# Reshaping a nanobody against a Methanobrevibacter repeat protein

The target was a tetratricopeptide repeat protein from Methanobrevibacter: MGLTDKIFKKEEEKSSREVGSNFDKSDAEKIFDALYRVEAKEKRQVSENMQKGLNQVKDISDLMNKGQSLMMSDKLDDAIPVFKQILAINPDNGEAYTCLADIYNLQDDRQNEISILKSAIQNIKSDGKTKNELMKRLKELNN

The starting binder was a 113-residue nanobody (VHH): QVQLQESGGGLVQPGGSLRLSCAASGTISNLDFMGWYRQAPGKERELVASISSNGFIYYAESVEGRFTISRDNVKNTLYLQMNSLKPEDTAMYYCRDLRTNSWGQGTQVTVSS

Modelled complex:
Amino acid sequence: MGLTDKIFKKEEEKSSREVGSNFDKSDAEKIFDALYRVEAKEKRQVSENMQKGLNQVKDISDLMNKGQSLMMSDKLDDAIPVFKQILAINPDNGEAYTCLADIYNLQDDRQNEISILKSAIQNIKSDGKTKNELMKRLKELNN
Amino acid sequence: QVQLQESGGGLVQPGGSLRLSCAASGTISNLDFMGWYRQAPGKERELVASISSNGFIYYAESVEGRFTISRDNVKNTLYLQMNSLKPEDTAMYYCRDLRTNSWGQGTQVTVSS
């Protein structure tokens, strides 16, 4: 039986008003209110953290769509900062590195293509397949 | 290299439908980073619909809700289903593979009463 159950049981008994002291009822109500506020604060914080994470996923998705639309419209210079913004939010995003490397390849910018591939290899942690593909691509460029 | 061949264009009345096909040959995977473009007389070529490298689909505002891009990776063919066609959709339509910067020869779509 937990502390919360004992508090509820004791407060129920005091509701019968058999003990006329404000100490017993007031103190139990204060403890209950404090436990309730802590639980509500913890639930609110978890909900706020989940919503923040969902907003970041939506923001990256919107930026990816915008950046790739710019690439498809031959606005390569405008697309670059969009993908860099994705990497500022999540440096583990393998698609953003791939898109930047593709832009630099389309521009015949070998120096920046090599640079972004090296950055991808250093920063990608969760997408081993994409990391391996980009490592192969870097090896081919250096030979 | 990638070679692209469009087909399915033609003359259609306003409100009609056409399905364009882009047959791809050569080394191509998943038919991604590809798009449909159009060029009307006297205008610059514009992007109509695309499939990004991760499968996200884009539509130009002027065609959203009326056109559908799709792919068949077994047949290596990209499609554009064009419904509720309007005279302003009249153009030469091209498919493109972005990574190789390859274009097809185009297929004419004419929407006229």

Numbering runs sequentially along each chain, not by an antibody scheme. Nothing here was made or tested; structures and outcomes alike were computed.

The site was largely helical. Target M72 lay among binder F33 in CDR1, framework residues Y37 and L47, S50 in CDR2 and L98 in CDR3, while binder Y37 and R96 hydrogen-bonded to its backbone. Polar contacts surrounded this hydrophobic center: CDR2 hydrogen-bonded to target Q68 and E95, and binder R96 and R99 formed salt bridges with target D74 and D102, respectively.

Each trial made replacements in the best binder so far, called the reference.

## Trial 1: N54S+R96S

Adding N54S+R96S was predicted to make binding much weaker. N54 had hydrogen-bonded to target E95, while R96 had held target D74 and the M72 backbone. The variant could not be placed reliably. Serine was probably too short to preserve those links, and it lacks arginine's charge.

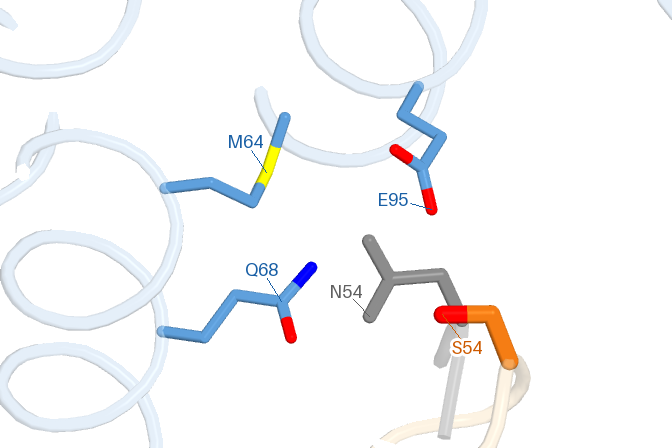
N54S overlaid on the earlier pose near target M64, Q68 and E95, with the old side chain gray, the new orange and target residues blue. Dashes in these pictures mark polar contacts in a single prediction; the text goes by what most predictions agree on, which may be fewer bonds.

## Trial 2: F33Y+G35I

Carrying F33Y+G35I, the binder was severely impaired in modelled binding. F33 had rested against target Q68, M71 and M72, with G35 just grazing M72. No dependable complex emerged. An added hydroxyl and a branched side chain in place of glycine may have crowded this patch.

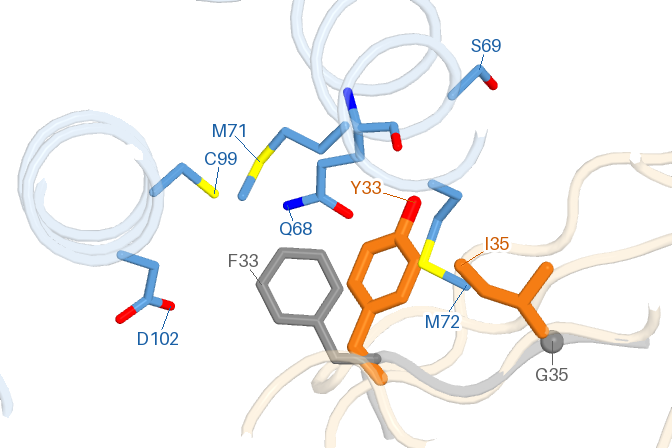
F33Y+G35I overlaid on the earlier pose near target Q68, M71 and M72.

## Trial 3: S53Y+Y58H

Consider S53Y+Y58H, which improved predicted binding. Y53 gave up serine's side-chain hydrogen bond to target Q68 but kept the backbone one, and its ring reached target E95 and T98. H58 lay against target S69, as tyrosine had. The broader contact at 53 plausibly helped, though it was not tested alone. Both replacements were carried forward.

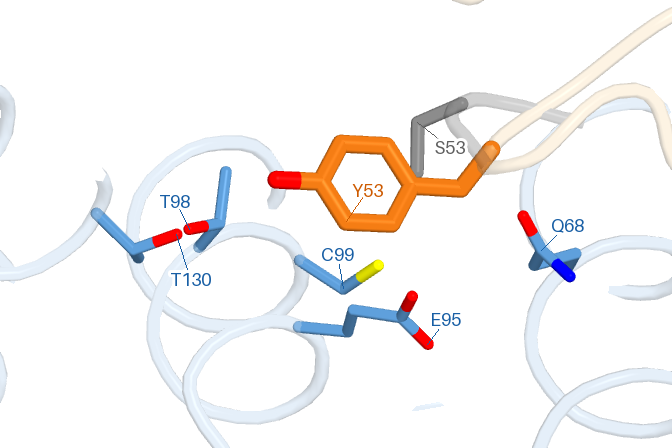
S53Y beside target Q68, E95 and T98.

## Trial 4: S50F+F56R

The S50F+F56R variant was a stronger predicted binder than the reference. Where serine had met only target M72, F50 also covered Q68 and S69. F56 had leaned on target N65 and Q68; R56 instead lay along M64, hydrogen-bonded to S61 and formed a salt bridge with E95.

Binder Y53 traded its backbone bond to target Q68 for a hydrogen bond to D102. Fuller packing and the new charge pair may have outweighed binder R99's approach to the similarly charged target R137. This variant became the reference.

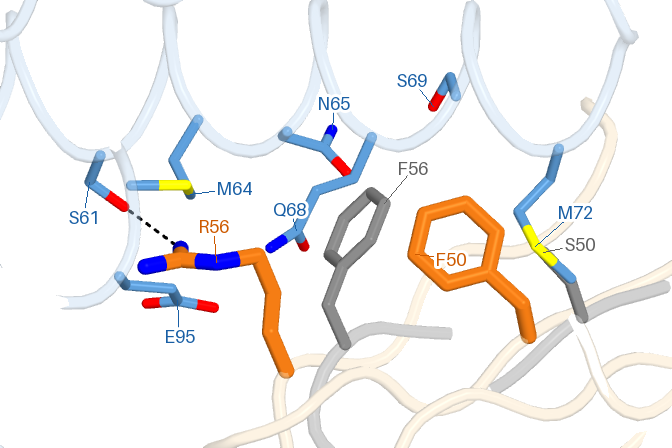
S50F+F56R among target S61, M64, Q68, S69, M72 and E95.

## Trial 5: G35Y+F50V

Adding G35Y+F50V was expected to weaken binding greatly, and left the binder's position uncertain. Valine removed the ring that had covered target Q68, S69 and M72, while tyrosine added bulk where glycine had sat near M72. Lost packing, crowding or both could have been responsible.

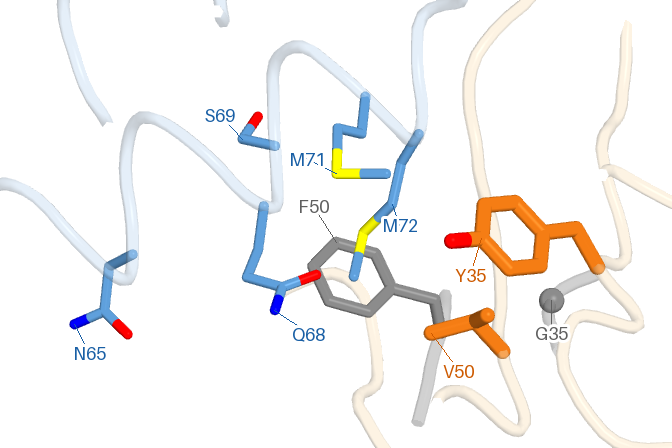
G35Y+F50V near target Q68, S69, M71 and M72.

## Trial 6: F33V+S52T

Carrying F33V+S52T, the binder fell below the reference in predicted binding. V33 still touched target M72 but no longer Q68 or M71, and T52 lost serine's hydrogen bond to target Q68. Binder Y53 and R99 also lost their polar links to target D102. New contacts elsewhere, including binder L31 against target T98 and E133, apparently did not compensate.

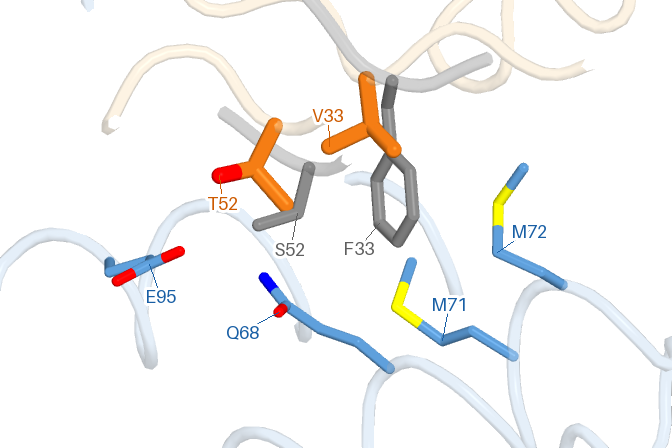
F33V+S52T beside target Q68, M71, M72 and E95.

## Trial 7: S52E+R56M

Consider S52E+R56M, which sharply worsened computed binding. E52 touched target Q68 without hydrogen-bonding to it, and M56 kept none of arginine's contacts with target S61, M64 and E95. Binder F33 and F50 lost packing too. Removing a positive charge while adding a negative one probably suited the neighborhood of target E95 poorly.

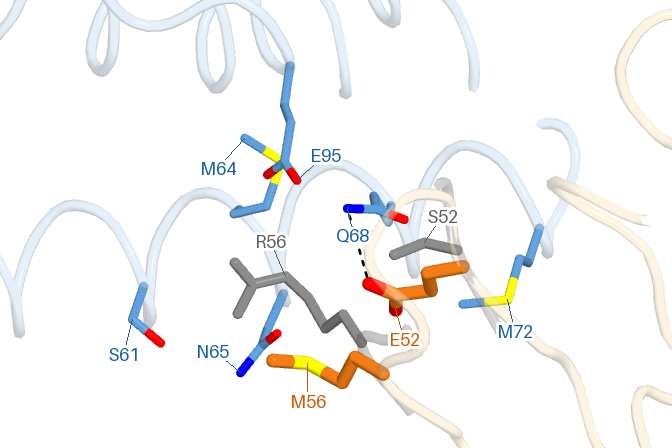
S52E+R56M near target S61, M64, Q68 and E95.

## Trial 8: S52N+R56E

The S52N+R56E variant was modelled as a far weaker binder than the reference. Both new side chains hydrogen-bonded to target N65, but their predecessors' bonds to target Q68, S61 and E95 disappeared, as did the links from binder Y53 and R99 to target D102. Reversing the charge at 56 may have turned attraction to target E95 into repulsion.

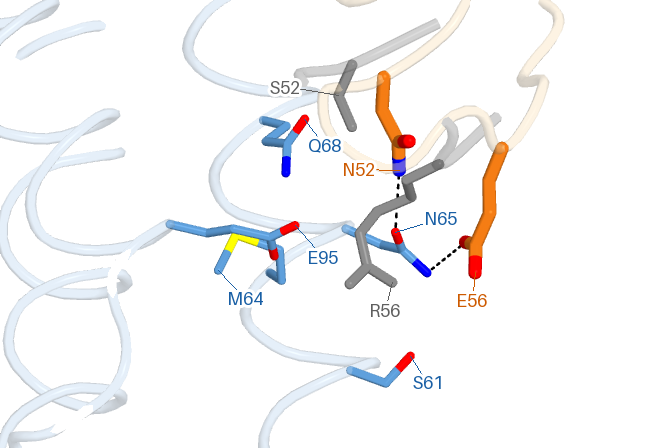
S52N+R56E among target S61, N65, Q68 and E95.

## Trial 9: R56N+H58Y

Adding R56N+H58Y made predicted binding much weaker, with no trustworthy pose. Asparagine lacked the length and charge with which R56 had reached target S61 and E95, and tyrosine replaced a histidine bonded to target N65 and S69. The starting binder had accommodated Y58, which made R56N the likelier cause.

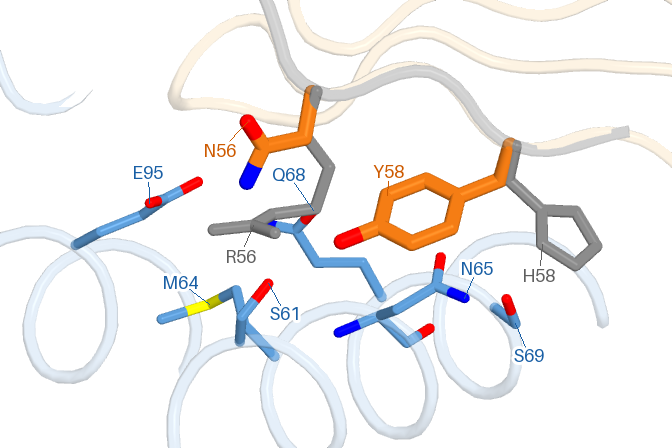
R56N+H58Y overlaid on the earlier pose near target S61, N65, S69 and E95.

## Trial 10: F33W+N54D

Carrying F33W+N54D, the binder was greatly impaired in computed binding, and its placement was unresolved. Tryptophan enlarged the ring that had faced target Q68, M71 and M72. N54 had only brushed target E95, but aspartate put a negative charge there and may have been repelled.

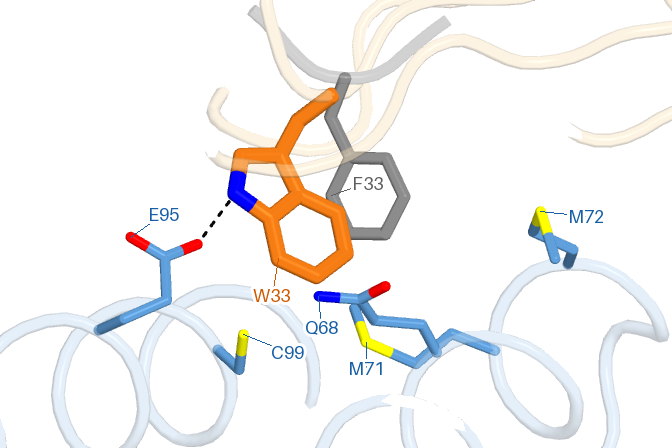
F33W near target Q68, M71, M72 and C99.

## Trial 11: S52P+H58R

Consider S52P+H58R, which worsened predicted binding by a wide margin. S52 had hydrogen-bonded to target Q68, and H58 to target N65 and S69; the new contacts could not be established. Proline has no hydroxyl and may have distorted CDR2, while the long arginine may have fitted poorly.

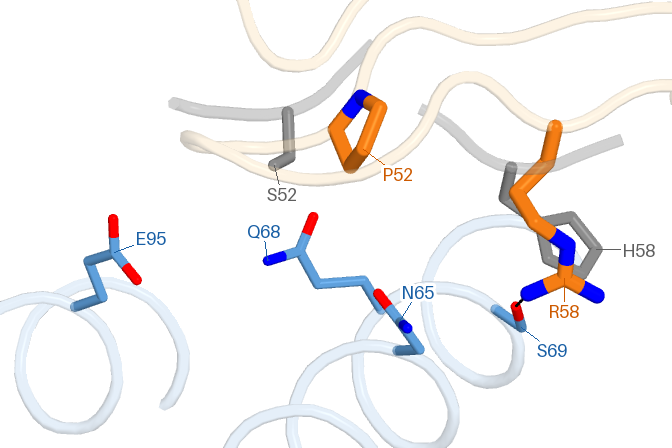
S52P+H58R near target N65, Q68, S69 and E95.

## Trial 12: F33W+L98W

The F33W+L98W variant was a weaker predicted binder than the reference. Both tryptophans kept the earlier packing partners, with W33 adding target C99 and W98 hydrogen-bonding to the target M71 backbone. However, binder Y37 lost its packing against target M72, and Y53 lost its contact with target C99 and its bond to D102. The larger rings seemed to gain contacts at their neighbors' expense.

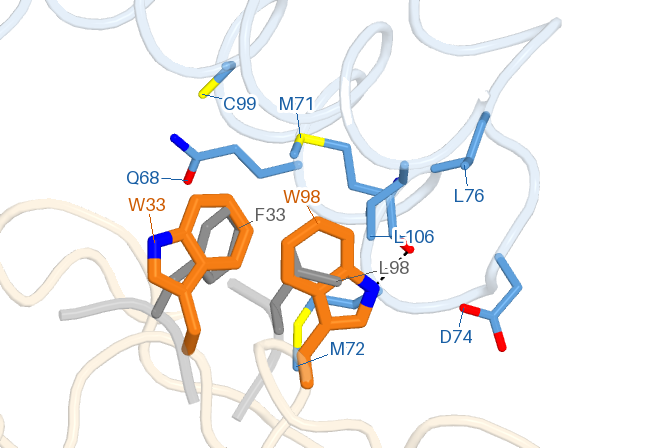
F33W+L98W among target M71, M72, C99 and L106.

## Trial 13: Y53E+L98F

Adding Y53E+L98F was expected to make binding far weaker, and no convincing complex formed. Y53 had lain against target T98 and C99 and hydrogen-bonded to D102, an acid likely to repel glutamate. Phenylalanine may also have disturbed leucine's fit against target M71, M72 and L106.

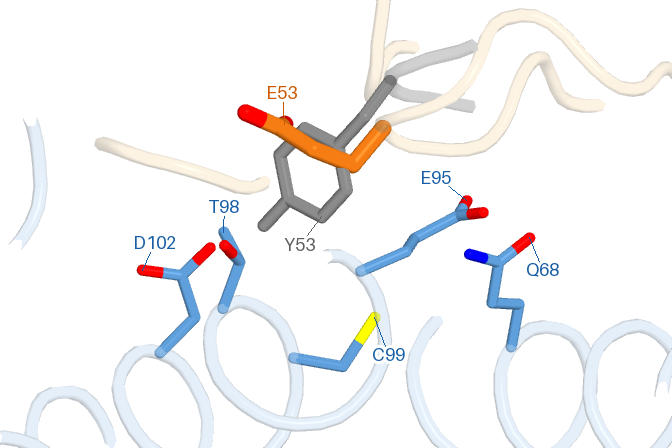
Y53E overlaid on the earlier pose near target E95, T98, C99 and D102.

## Trial 14: F33Y+R56L

Carrying F33Y+R56L, the binder fell far behind in modelled binding and had no well-defined position. Leucine could not reproduce arginine's polar bonds to target S61 and E95, and tyrosine again added a hydroxyl to the ring facing target M71 and M72. Either might have been costly.

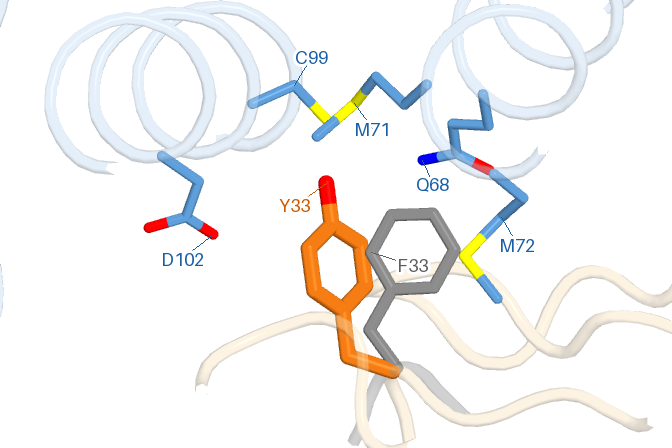
F33Y overlaid on the earlier pose near target Q68, M71 and M72.

## Trial 15: F50L+R56Q

Consider F50L+R56Q, which greatly reduced predicted affinity and left the pose in doubt. Leucine was still hydrophobic but lacked the flat face that had covered target Q68, S69 and M72. Glutamine was still polar but could not form a salt bridge with target E95. Broad chemical resemblance was apparently insufficient at one or both positions.

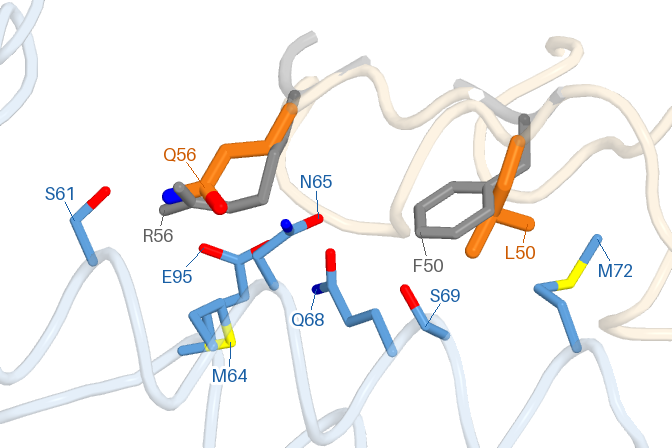
F50L+R56Q overlaid on the earlier pose near target S61, Q68, M72 and E95.

## Trial 16: R56E+R96S

The R56E+R96S variant was computed to bind far more weakly than the reference, without a credible placement. It removed the arginines paired with target E95 and D74, along with R96's hold on the target M72 backbone. Charge matching probably suffered on both sides of the site.

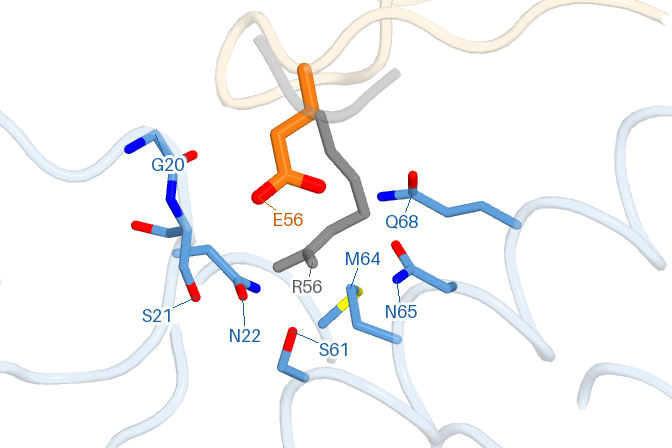
R56E near target S61, M64, N65 and Q68.

## Trial 17: I57T+H58N

Adding I57T+H58N made predicted binding tighter. Neither isoleucine nor threonine at 57 touched the target consistently. N58 only skimmed target N65 and S69, to which histidine had hydrogen-bonded, and binder R56 lost its bond to target S61. These contacts did not explain the gain. Both replacements entered the reference.

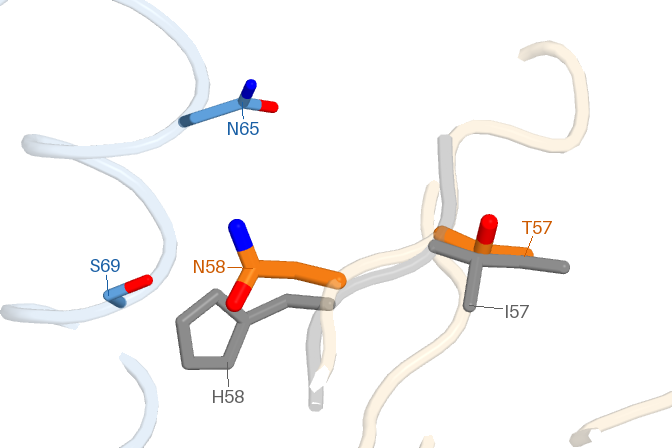
I57T+H58N near target N65 and S69.

## Trial 18: L31P+D32R

Carrying L31P+D32R, the binder improved on the reference in predicted binding, and both replacements were kept. Neither position made lasting target contact before or after. Binder S52 switched its hydrogen bond from target Q68 to E95, and binder N54 also bonded to E95. Binder Y53 shifted its packing from target E95 and C99 to D102. The benefit may have been indirect, with proline stiffening CDR1 or arginine making the binder's charge better suited to the site's acids.

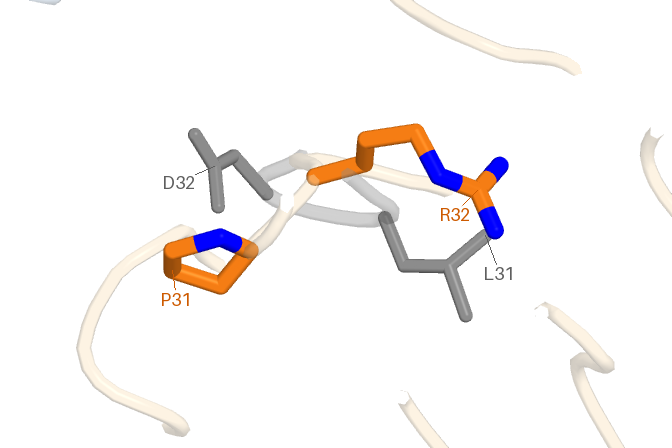
L31P+D32R with the old binder overlaid on the new pose and no target residue close enough to draw.

## The resulting binder

The best design came from trial 18: QVQLQESGGGLVQPGGSLRLSCAASGTISNPRFMGWYRQAPGKERELVAFISYNGRTNYAESVEGRFTISRDNVKNTLYLQMNSLKPEDTAMYYCRDLRTNSWGQGTQVTVSS

It carried L31P+D32R+S50F+S53Y+F56R+I57T+Y58N, had a confidently modelled interface and was predicted to bind far better than the starting nanobody.

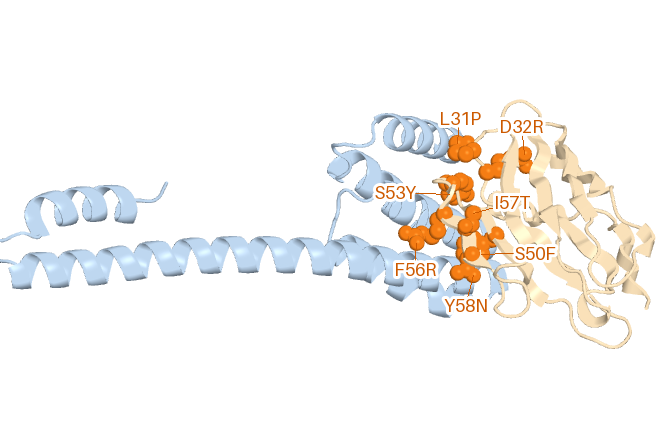
The final complex, with the target pale blue, the binder pale orange and side chains that differ from the start as orange spheres.

## What this target wants from a binder

The predictions favored a close hydrophobic fit around target M72, supplied by binder F33, Y37, L47, F50 and L98. Phenylalanine suited 33 and 50, with leucine at 98 and glycine at 35. Binder Y37 and R96 secured the target M72 backbone, and R96 and R99 paired with target D74 and D102.

In CDR2, they favored tyrosine at 53 to reach target T98 and D102, and small neutral hydrogen-bonding residues at 52 and 54 facing target E95. Every pair that removed R56 fared much worse, although its final contacts were with target S61 and M64, without the earlier salt bridge. Binder P31, R32, T57 and N58 accompanied gains despite little direct contact.

Replacements always came in pairs, so these individual preferences remain inferences. The predictions argued against acidic residues at binder 52, 53, 54 or 56, against removing R56 or R96, against shrinking F33 or F50, and against adding bulk at 33, 35 or 98.